Target, an ANR family transcriptional regulator from Aeromonas: MNKPVLIVSFLKVIGSIRAISHQVIGEFVSKEKYLEIAGQAANLERAKEFKLAAILWIEAQTFALASTNRMWCENRAERCRFMDEKKR

Starting binder, a nanobody: QVQLVESGGGLVQAGGSLRLSCAASGYTSGILFMGWYRQAPGKERELVAGIMRLTGSTYYADSVKGRFTISRDNAKNTVYLQMNSLKPEDTAVYYCAALDVDTYGGKYWGQGTQVTVSS

A model of the two together, with the target as the first chain:
């Protein structure tokens, strides 16, 4: 086996590690933003500020990685919109 | 703490335009949302337009869609409300508001700026 083939294989491994690292960092950042925004959406909902709460639930949805969290955000936003209309 | 300073209100004839500005200062890194509320005499304060900081997603009340445009300058922590085709029913005190990560559902408010639309 000659050195050029080993060097190319090593560089492919390093490239794959960098790609995996960027994905993991991106997922961590998305989870962190999800928690911040969904937390404030829940606080607004508790405070009966339903119009803004619905807006924030939809914003949180864009950072949700799991489909269950995306569905949860949509369901909370719909409930907040309903409560906003009923409150009027 | 966050301070909000509004400008751009005034008196204008129906069909005219105004542009409101709201500059945020202080500890602004946690702001998630900035927007405009309005309150006419004898009425409740209502959300008119807003913008989410991270995605730029916008909201407009039905009564202003197509006439008002919210925009932002992220470098200046400033939002603008361009108000076109103004109607007498747009007459109100306009308040800038900011939602921060640490406010627990509360908001920071500006002092308000009067917009008066005469027929």
């Amino acid at each position: 086996m000659n050195k050029p083939v080993l060097i190319v294989s090593f560089l492919k491994v390093i490239g794959s590690i960098r790609a995996i690292s960027h994905q993991v960092i991106g997922e961590f950042v998305s989870k962190e933003k999800y928690l911040e925004i969904a937390g404030q959406a829940a606080n607004l909902e508790r405070a009966k500020e339903f119009k803004l709460a619905a807006i924030l639930w939809i914003e949180a949805q864009t950072f949700a990685l799991a489909s269950t969290n995306r569905m949860w955000c949509e369901n909370r936003a719909e409930r907040c919109r309903f409560m906003d209309e009923k409150k009027r | 703490q966050v301070q909000l300073v509004e400008s751009g209100g005034g008196l204008v004839q129906a069909g005219g335009s105004l542009r409101l500005s709201c500059a945020a200062s202080g500890y602004t890194s946690g702001i998630l949302f900035m927007g405009w509320y309005r309150q006419a005499p004898g009425k409740e304060r209502e959300l008119v337009a807003g913008i989410m900081r991270l995605t730029g997603s916008t909201y407009y009340a039905d009564s202003v869609k197509g006439r008002f445009t919210i925009s932002r300058d992220n470098a200046k922590n400033t939002v603008y409300l361009q108000m076109n085709s103004l109607k007498p029913e747009d007459t109100a005190v306009y308040y800038c508001a900011a939602l921060d990560v640490d406010t627990y559902g509360g908001k920071y408010w500006g002092q308000g700026t009067q917009v008066t639309v005469s027929s």

The site is mostly helical. The target offers hydrophobic side chains (Ile37, Leu44, Leu52, Ile55, Leu56, Ile58, Phe63) among polar ones (Lys33, Glu36, Gln40, Lys51, Glu59, Thr62), with Glu49 in a loop. Numbering runs sequentially along each chain, not by an antibody scheme.

All structures and effects here come from computational prediction and may not reflect real binding. Each design edits the template, the best binder so far.

## Design 1: positions 33 and 59

Isoleucine goes in place of Phe33 (CDR1), which rests on target Leu52, and leucine in place of Tyr59 (CDR2), which hydrogen-bonds to target Lys51 and touches Ile55. Predicted binding drops sharply. Binder Ile33 shifts to target Leu56, and binder Leu59 keeps only Ile55. Losing the hydroxyl or either ring could be responsible.

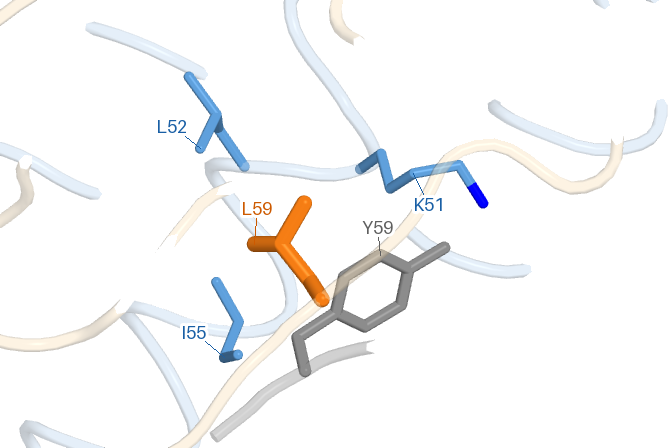
Leucine (orange) in place of Tyr59 (gray), with target Lys51, Leu52 and Ile55 (blue). Throughout, dashed lines are the polar contacts of just the one model drawn; the text counts only contacts that most of the models share.

## Design 2: positions 32 and 52

Phenylalanine goes in place of both Leu32 (CDR1), which touches target Gln40, and Met52 (CDR2), which lies against target Ile55, Leu56 and Glu59. This variant is predicted to perform far worse than the template. The binder shifts, and its Thr55 loses a backbone hydrogen bond to target Glu59. Two rings may be too bulky for the original fit.

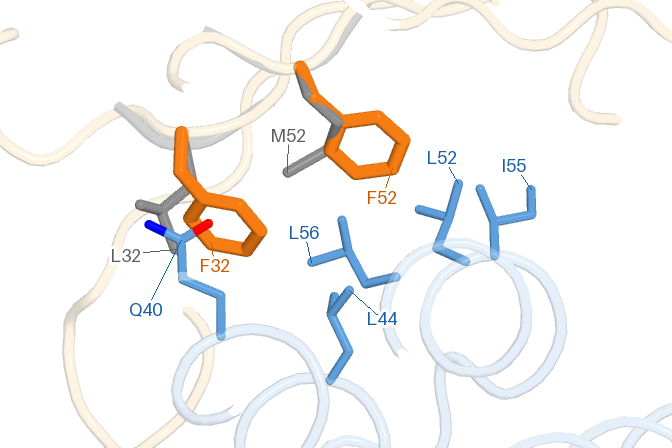
Phenylalanines in place of Leu32 and Met52 near target Gln40, Ile55 and Leu56, with the old binder laid onto the new pose.

## Design 3: positions 99 and 104

In CDR3, glutamine goes in place of Leu99, which packs against target Leu44 and Leu56, and glycine in place of Tyr104, which grazes target Gln40 and Asn43. The edits shift modelled binding very unfavorably. No reliable pose emerges. A polar amide may suit the leucine patch poorly, and glycine may loosen the loop.

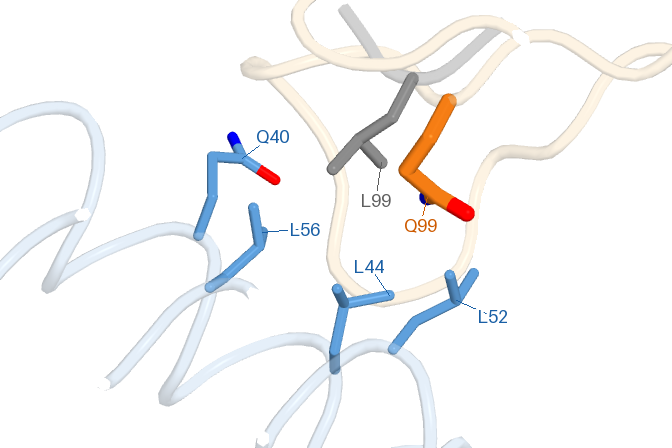
Glutamine in place of Leu99, with target Leu44 and Leu56.

## Design 4: positions 54 and 57

In CDR2, isoleucine goes in place of Leu54, which touches target Lys33 and Phe63, and arginine in place of Ser57, which brushes target Glu59. Predicted binding stays about level, and the template stands. Isoleucine keeps both contacts, while arginine forms a salt bridge with target Glu59 and a hydrogen bond to Thr62. Binder Met52 loses target Ile55, perhaps offsetting these gains.

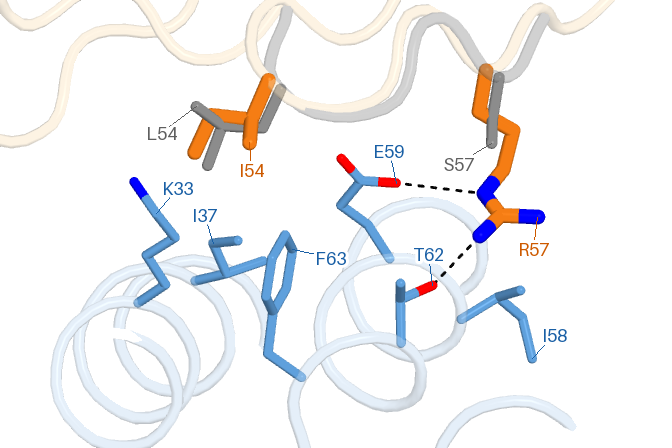
Isoleucine in place of Leu54 and arginine in place of Ser57, with target Lys33, Glu59, Thr62 and Phe63.

## Design 5: position 57

Tryptophan goes in place of Ser57, at the edge of target Glu59. The variant is expected to perform worse than the template. The ring covers target Ile58, Glu59 and Thr62, so added contact is not enough. It may shield the carboxylate without supplying a polar partner.

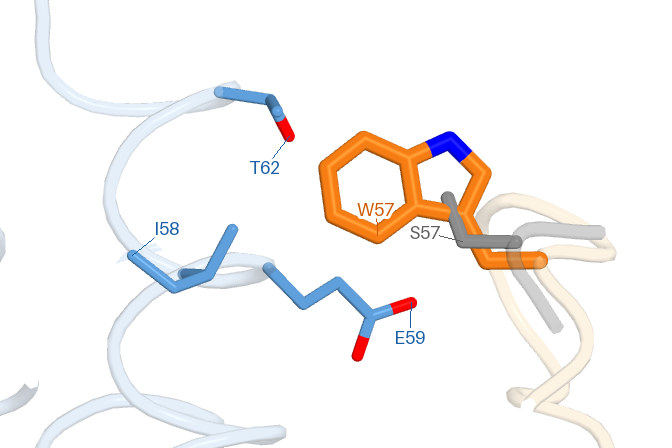
Tryptophan in place of Ser57, with target Ile58, Glu59 and Thr62.

## Design 6: position 54

Aspartate goes in place of Leu54, which lies against target Lys33 and Phe63. The edit shifts predicted binding favorably, and this design becomes the template. Aspartate keeps both contacts and forms a salt bridge with Lys33, while binder Arg53 gains one with target Glu36. These pairs apparently outweigh repulsion from target Glu36 and Glu59.

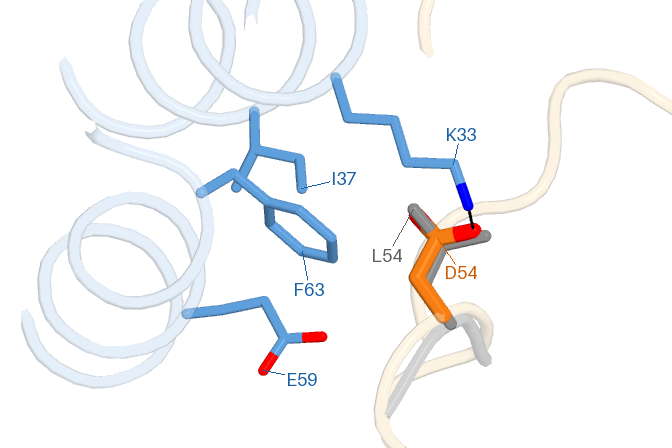
Aspartate in place of Leu54, with target Lys33, Glu59 and Phe63.

## Design 7: positions 53 and 99

Leucine goes in place of Arg53, the partner of target Glu36, and valine in place of Leu99, which touches target Leu44 and Leu56. Computed binding drops steeply, with no dependable pose. Leucine cannot form the salt bridge, and valine may be too short for the patch; either could matter.

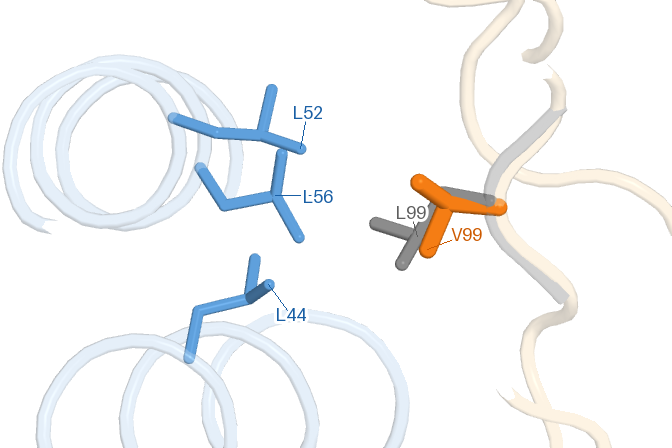
Valine in place of Leu99, laid onto the earlier pose, with target Leu44 and Leu56.

## Design 8: positions 28 and 52

Isoleucine goes in place of Thr28 (CDR1), which has no lasting target contact, and asparagine in place of Met52, now against target Leu56 and Glu59. The variant is predicted to perform much worse than the template, and its placement is uncertain. Losing hydrophobic packing at 52 is the likelier cause, though it is not isolated.

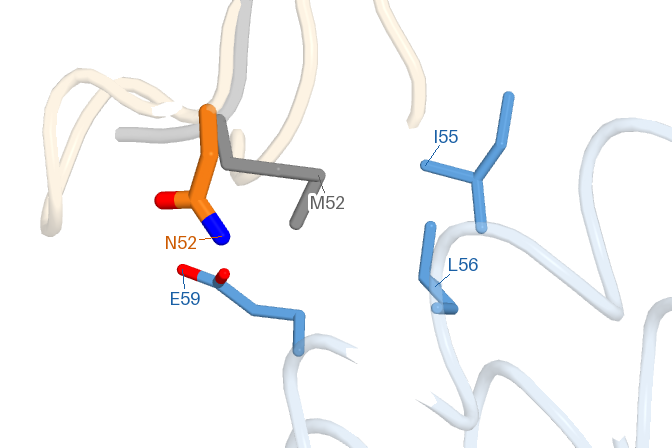
Asparagine in place of Met52, laid onto the earlier pose, with target Ile55, Leu56 and Glu59.

## Design 9: positions 52 and 102

Leucine goes in place of Met52, beside target Leu56 and Glu59, and tyrosine in place of Asp102 (CDR3), which skims target Gln40. Modelled binding shifts favorably, and both edits enter the template. Leucine packs against target Ile55 and Glu59, while tyrosine stays peripheral. Binder Asp100 regains a backbone hydrogen bond to target Gln40, though Leu99 loses target Leu44. A better fit at 52 or one less negative charge could explain the gain.

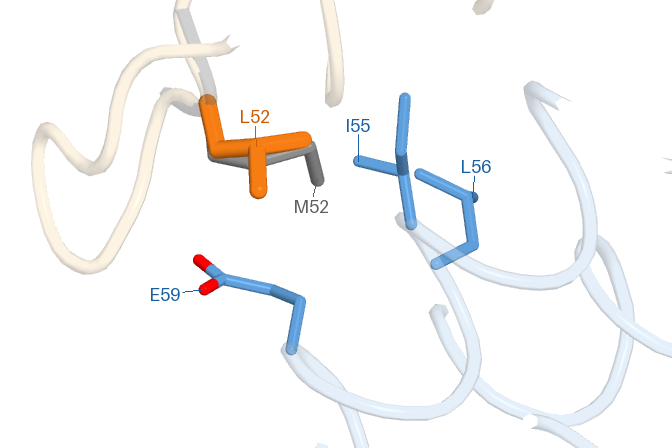
Leucine in place of Met52, with target Ile55, Leu56 and Glu59.

## Design 10: positions 32 and 57

Isoleucine goes in place of Leu32, now touching target Ile37 and Gln40, and arginine in place of Ser57, which scarcely reaches target Glu59. Predicted binding rises, and both edits are carried forward. Isoleucine keeps the same partners. Arginine again bonds to target Glu59 and Thr62, and also lies along Ile58. It plausibly helps, but brought no net gain in design 4, so context or isoleucine may matter too.

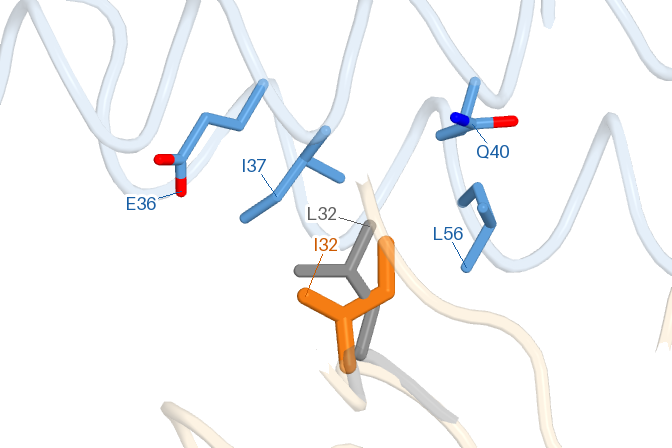
Isoleucine in place of Leu32, with target Ile37 and Gln40.

## Design 11: positions 99 and 101

Aspartate goes in place of Leu99, which touches target Leu56, and isoleucine in place of Val101 (CDR3), which touches target Glu36. The variant is expected to perform far worse than the template. Isoleucine keeps its contact. Aspartate leaves Leu56, hydrogen-bonds to target Gln40 and meets target Leu52. Burying a charge among leucines probably costs more than that bond returns.

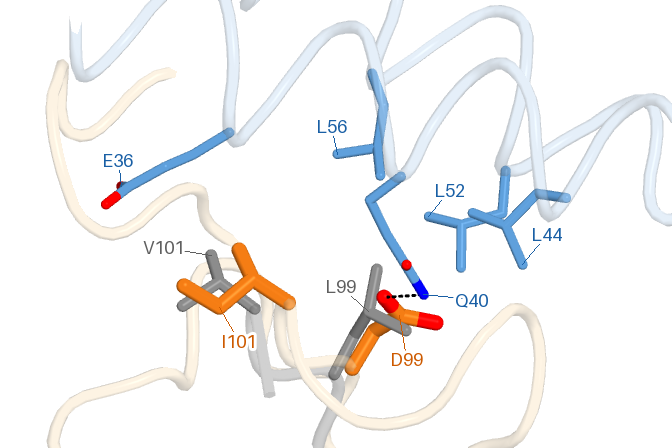
Aspartate in place of Leu99 and isoleucine in place of Val101, with target Glu36, Gln40, Leu52 and Leu56.

## Design 12: position 52

Glycine goes in place of binder Leu52, which packs against target Glu59. The edit shifts predicted binding unfavorably. Glycine hardly reaches Glu59, and binder Thr55 loses its backbone hydrogen bond to that residue. The leucine side chain probably helps hold CDR2 in position.

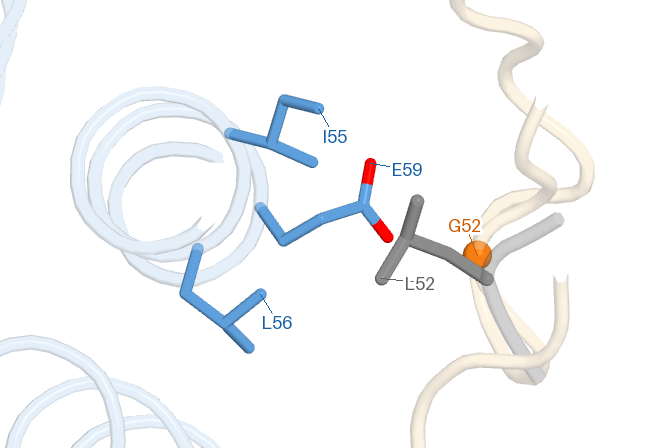
Glycine in place of binder Leu52, with target Ile55, Leu56 and Glu59.

## Design 13: position 52

Tyrosine goes in place of the same leucine, against target Glu59. Computed binding drops sharply. The ring reaches target Ile37, which binder Ile32 no longer touches, and the backbone bond from binder Thr55 is lost again. The space seems too tight for an aromatic ring.

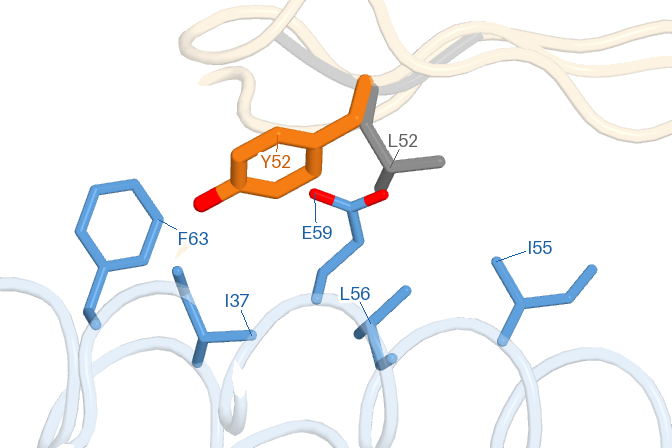
Tyrosine in place of binder Leu52, with target Ile37 and Glu59.

## Design 14: positions 54 and 102

Glycine goes in place of Asp54, which pairs with target Lys33 and touches Phe63, and aspartate in place of Tyr102, which grazes target Gln40. The variant is predicted to perform much worse than the template. Glycine gives up the salt bridge and packing, the likelier cause, although the restored charge at 102 may contribute.

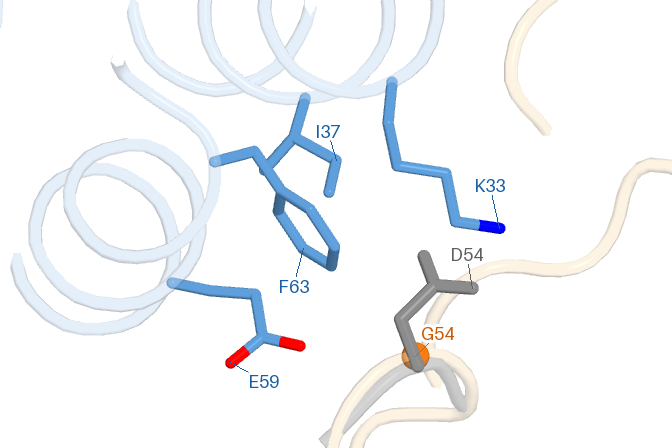
Glycine in place of Asp54, with target Lys33, Glu59 and Phe63.

## Design 15: positions 57 and 99

Phenylalanine goes in place of Arg57, which engages target Ile58, Glu59 and Thr62, and tyrosine in place of Leu99, which touches target Leu56. Modelled binding shifts very unfavorably, and no pose is trustworthy. Phenylalanine cannot make arginine's polar bonds, and tyrosine may crowd the leucine patch.

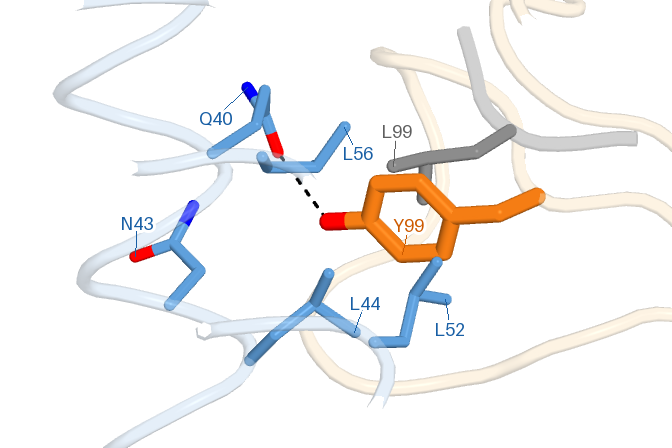
Tyrosine in place of Leu99, with target Gln40, Leu44 and Leu56.

## Design 16: position 101

Isoleucine goes in place of Val101, against target Glu36. Predicted binding stays about level, so the edit is not kept. Isoleucine retains that contact and adds a backbone hydrogen bond to target Gln40. This tolerance points to Asp99 as the main liability in design 11.

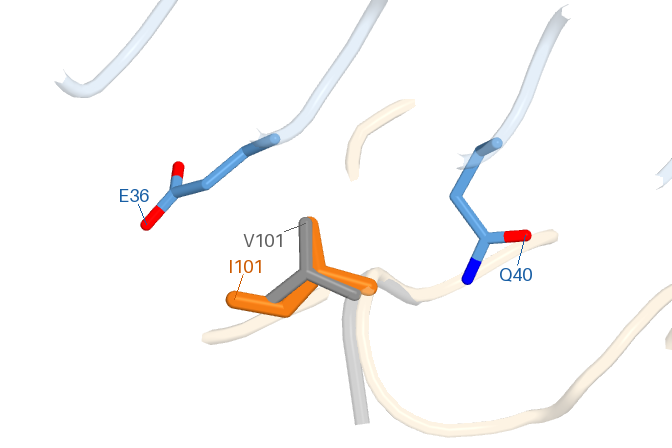
Isoleucine in place of Val101, with target Glu36 and Gln40.

## What the predictions favor

Design 10 is the best overall, with a confidently modelled interface and far better predicted binding than the start. It carries the new residues Ile32, Leu52, Asp54, Arg57 and Tyr102.

Its sequence: QVQLVESGGGLVQAGGSLRLSCAASGYTSGIIFMGWYRQAPGKERELVAGILRDTGRTYYADSVKGRFTISRDNAKNTVYLQMNSLKPEDTAVYYCAALDVYTYGGKYWGQGTQVTVSS

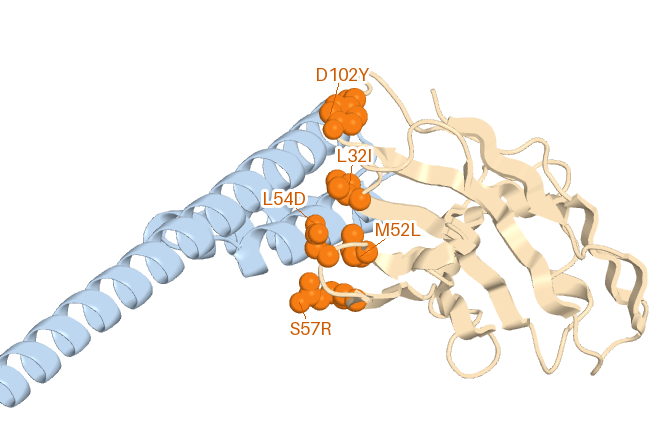
The final complex, with the target pale blue, the binder pale orange and changed side chains as orange spheres.

The predictions favor medium-sized aliphatic side chains at the center: binder Leu52 against target Glu59, Leu99 against target Leu56, and Ile32 against target Ile37 and Gln40. Around them they favor complementary charges: binder Asp54 for target Lys33, Arg53 for Glu36, and Arg57 for Glu59. The best design also retains binder Phe33 on target Leu52, and hydrogen bonds from binder Thr55, Tyr59 and Asp100 to target Glu59, Lys51 and Gln40, respectively. Binder position 101 accepts valine or isoleucine.

They disfavor glycine or tyrosine at binder position 52, tryptophan at 57 and aspartate at 99. Every replacement of Leu99 fares badly, though always alongside another edit. Extra contact is a poor trade when it disturbs the polar bonds around target Glu59.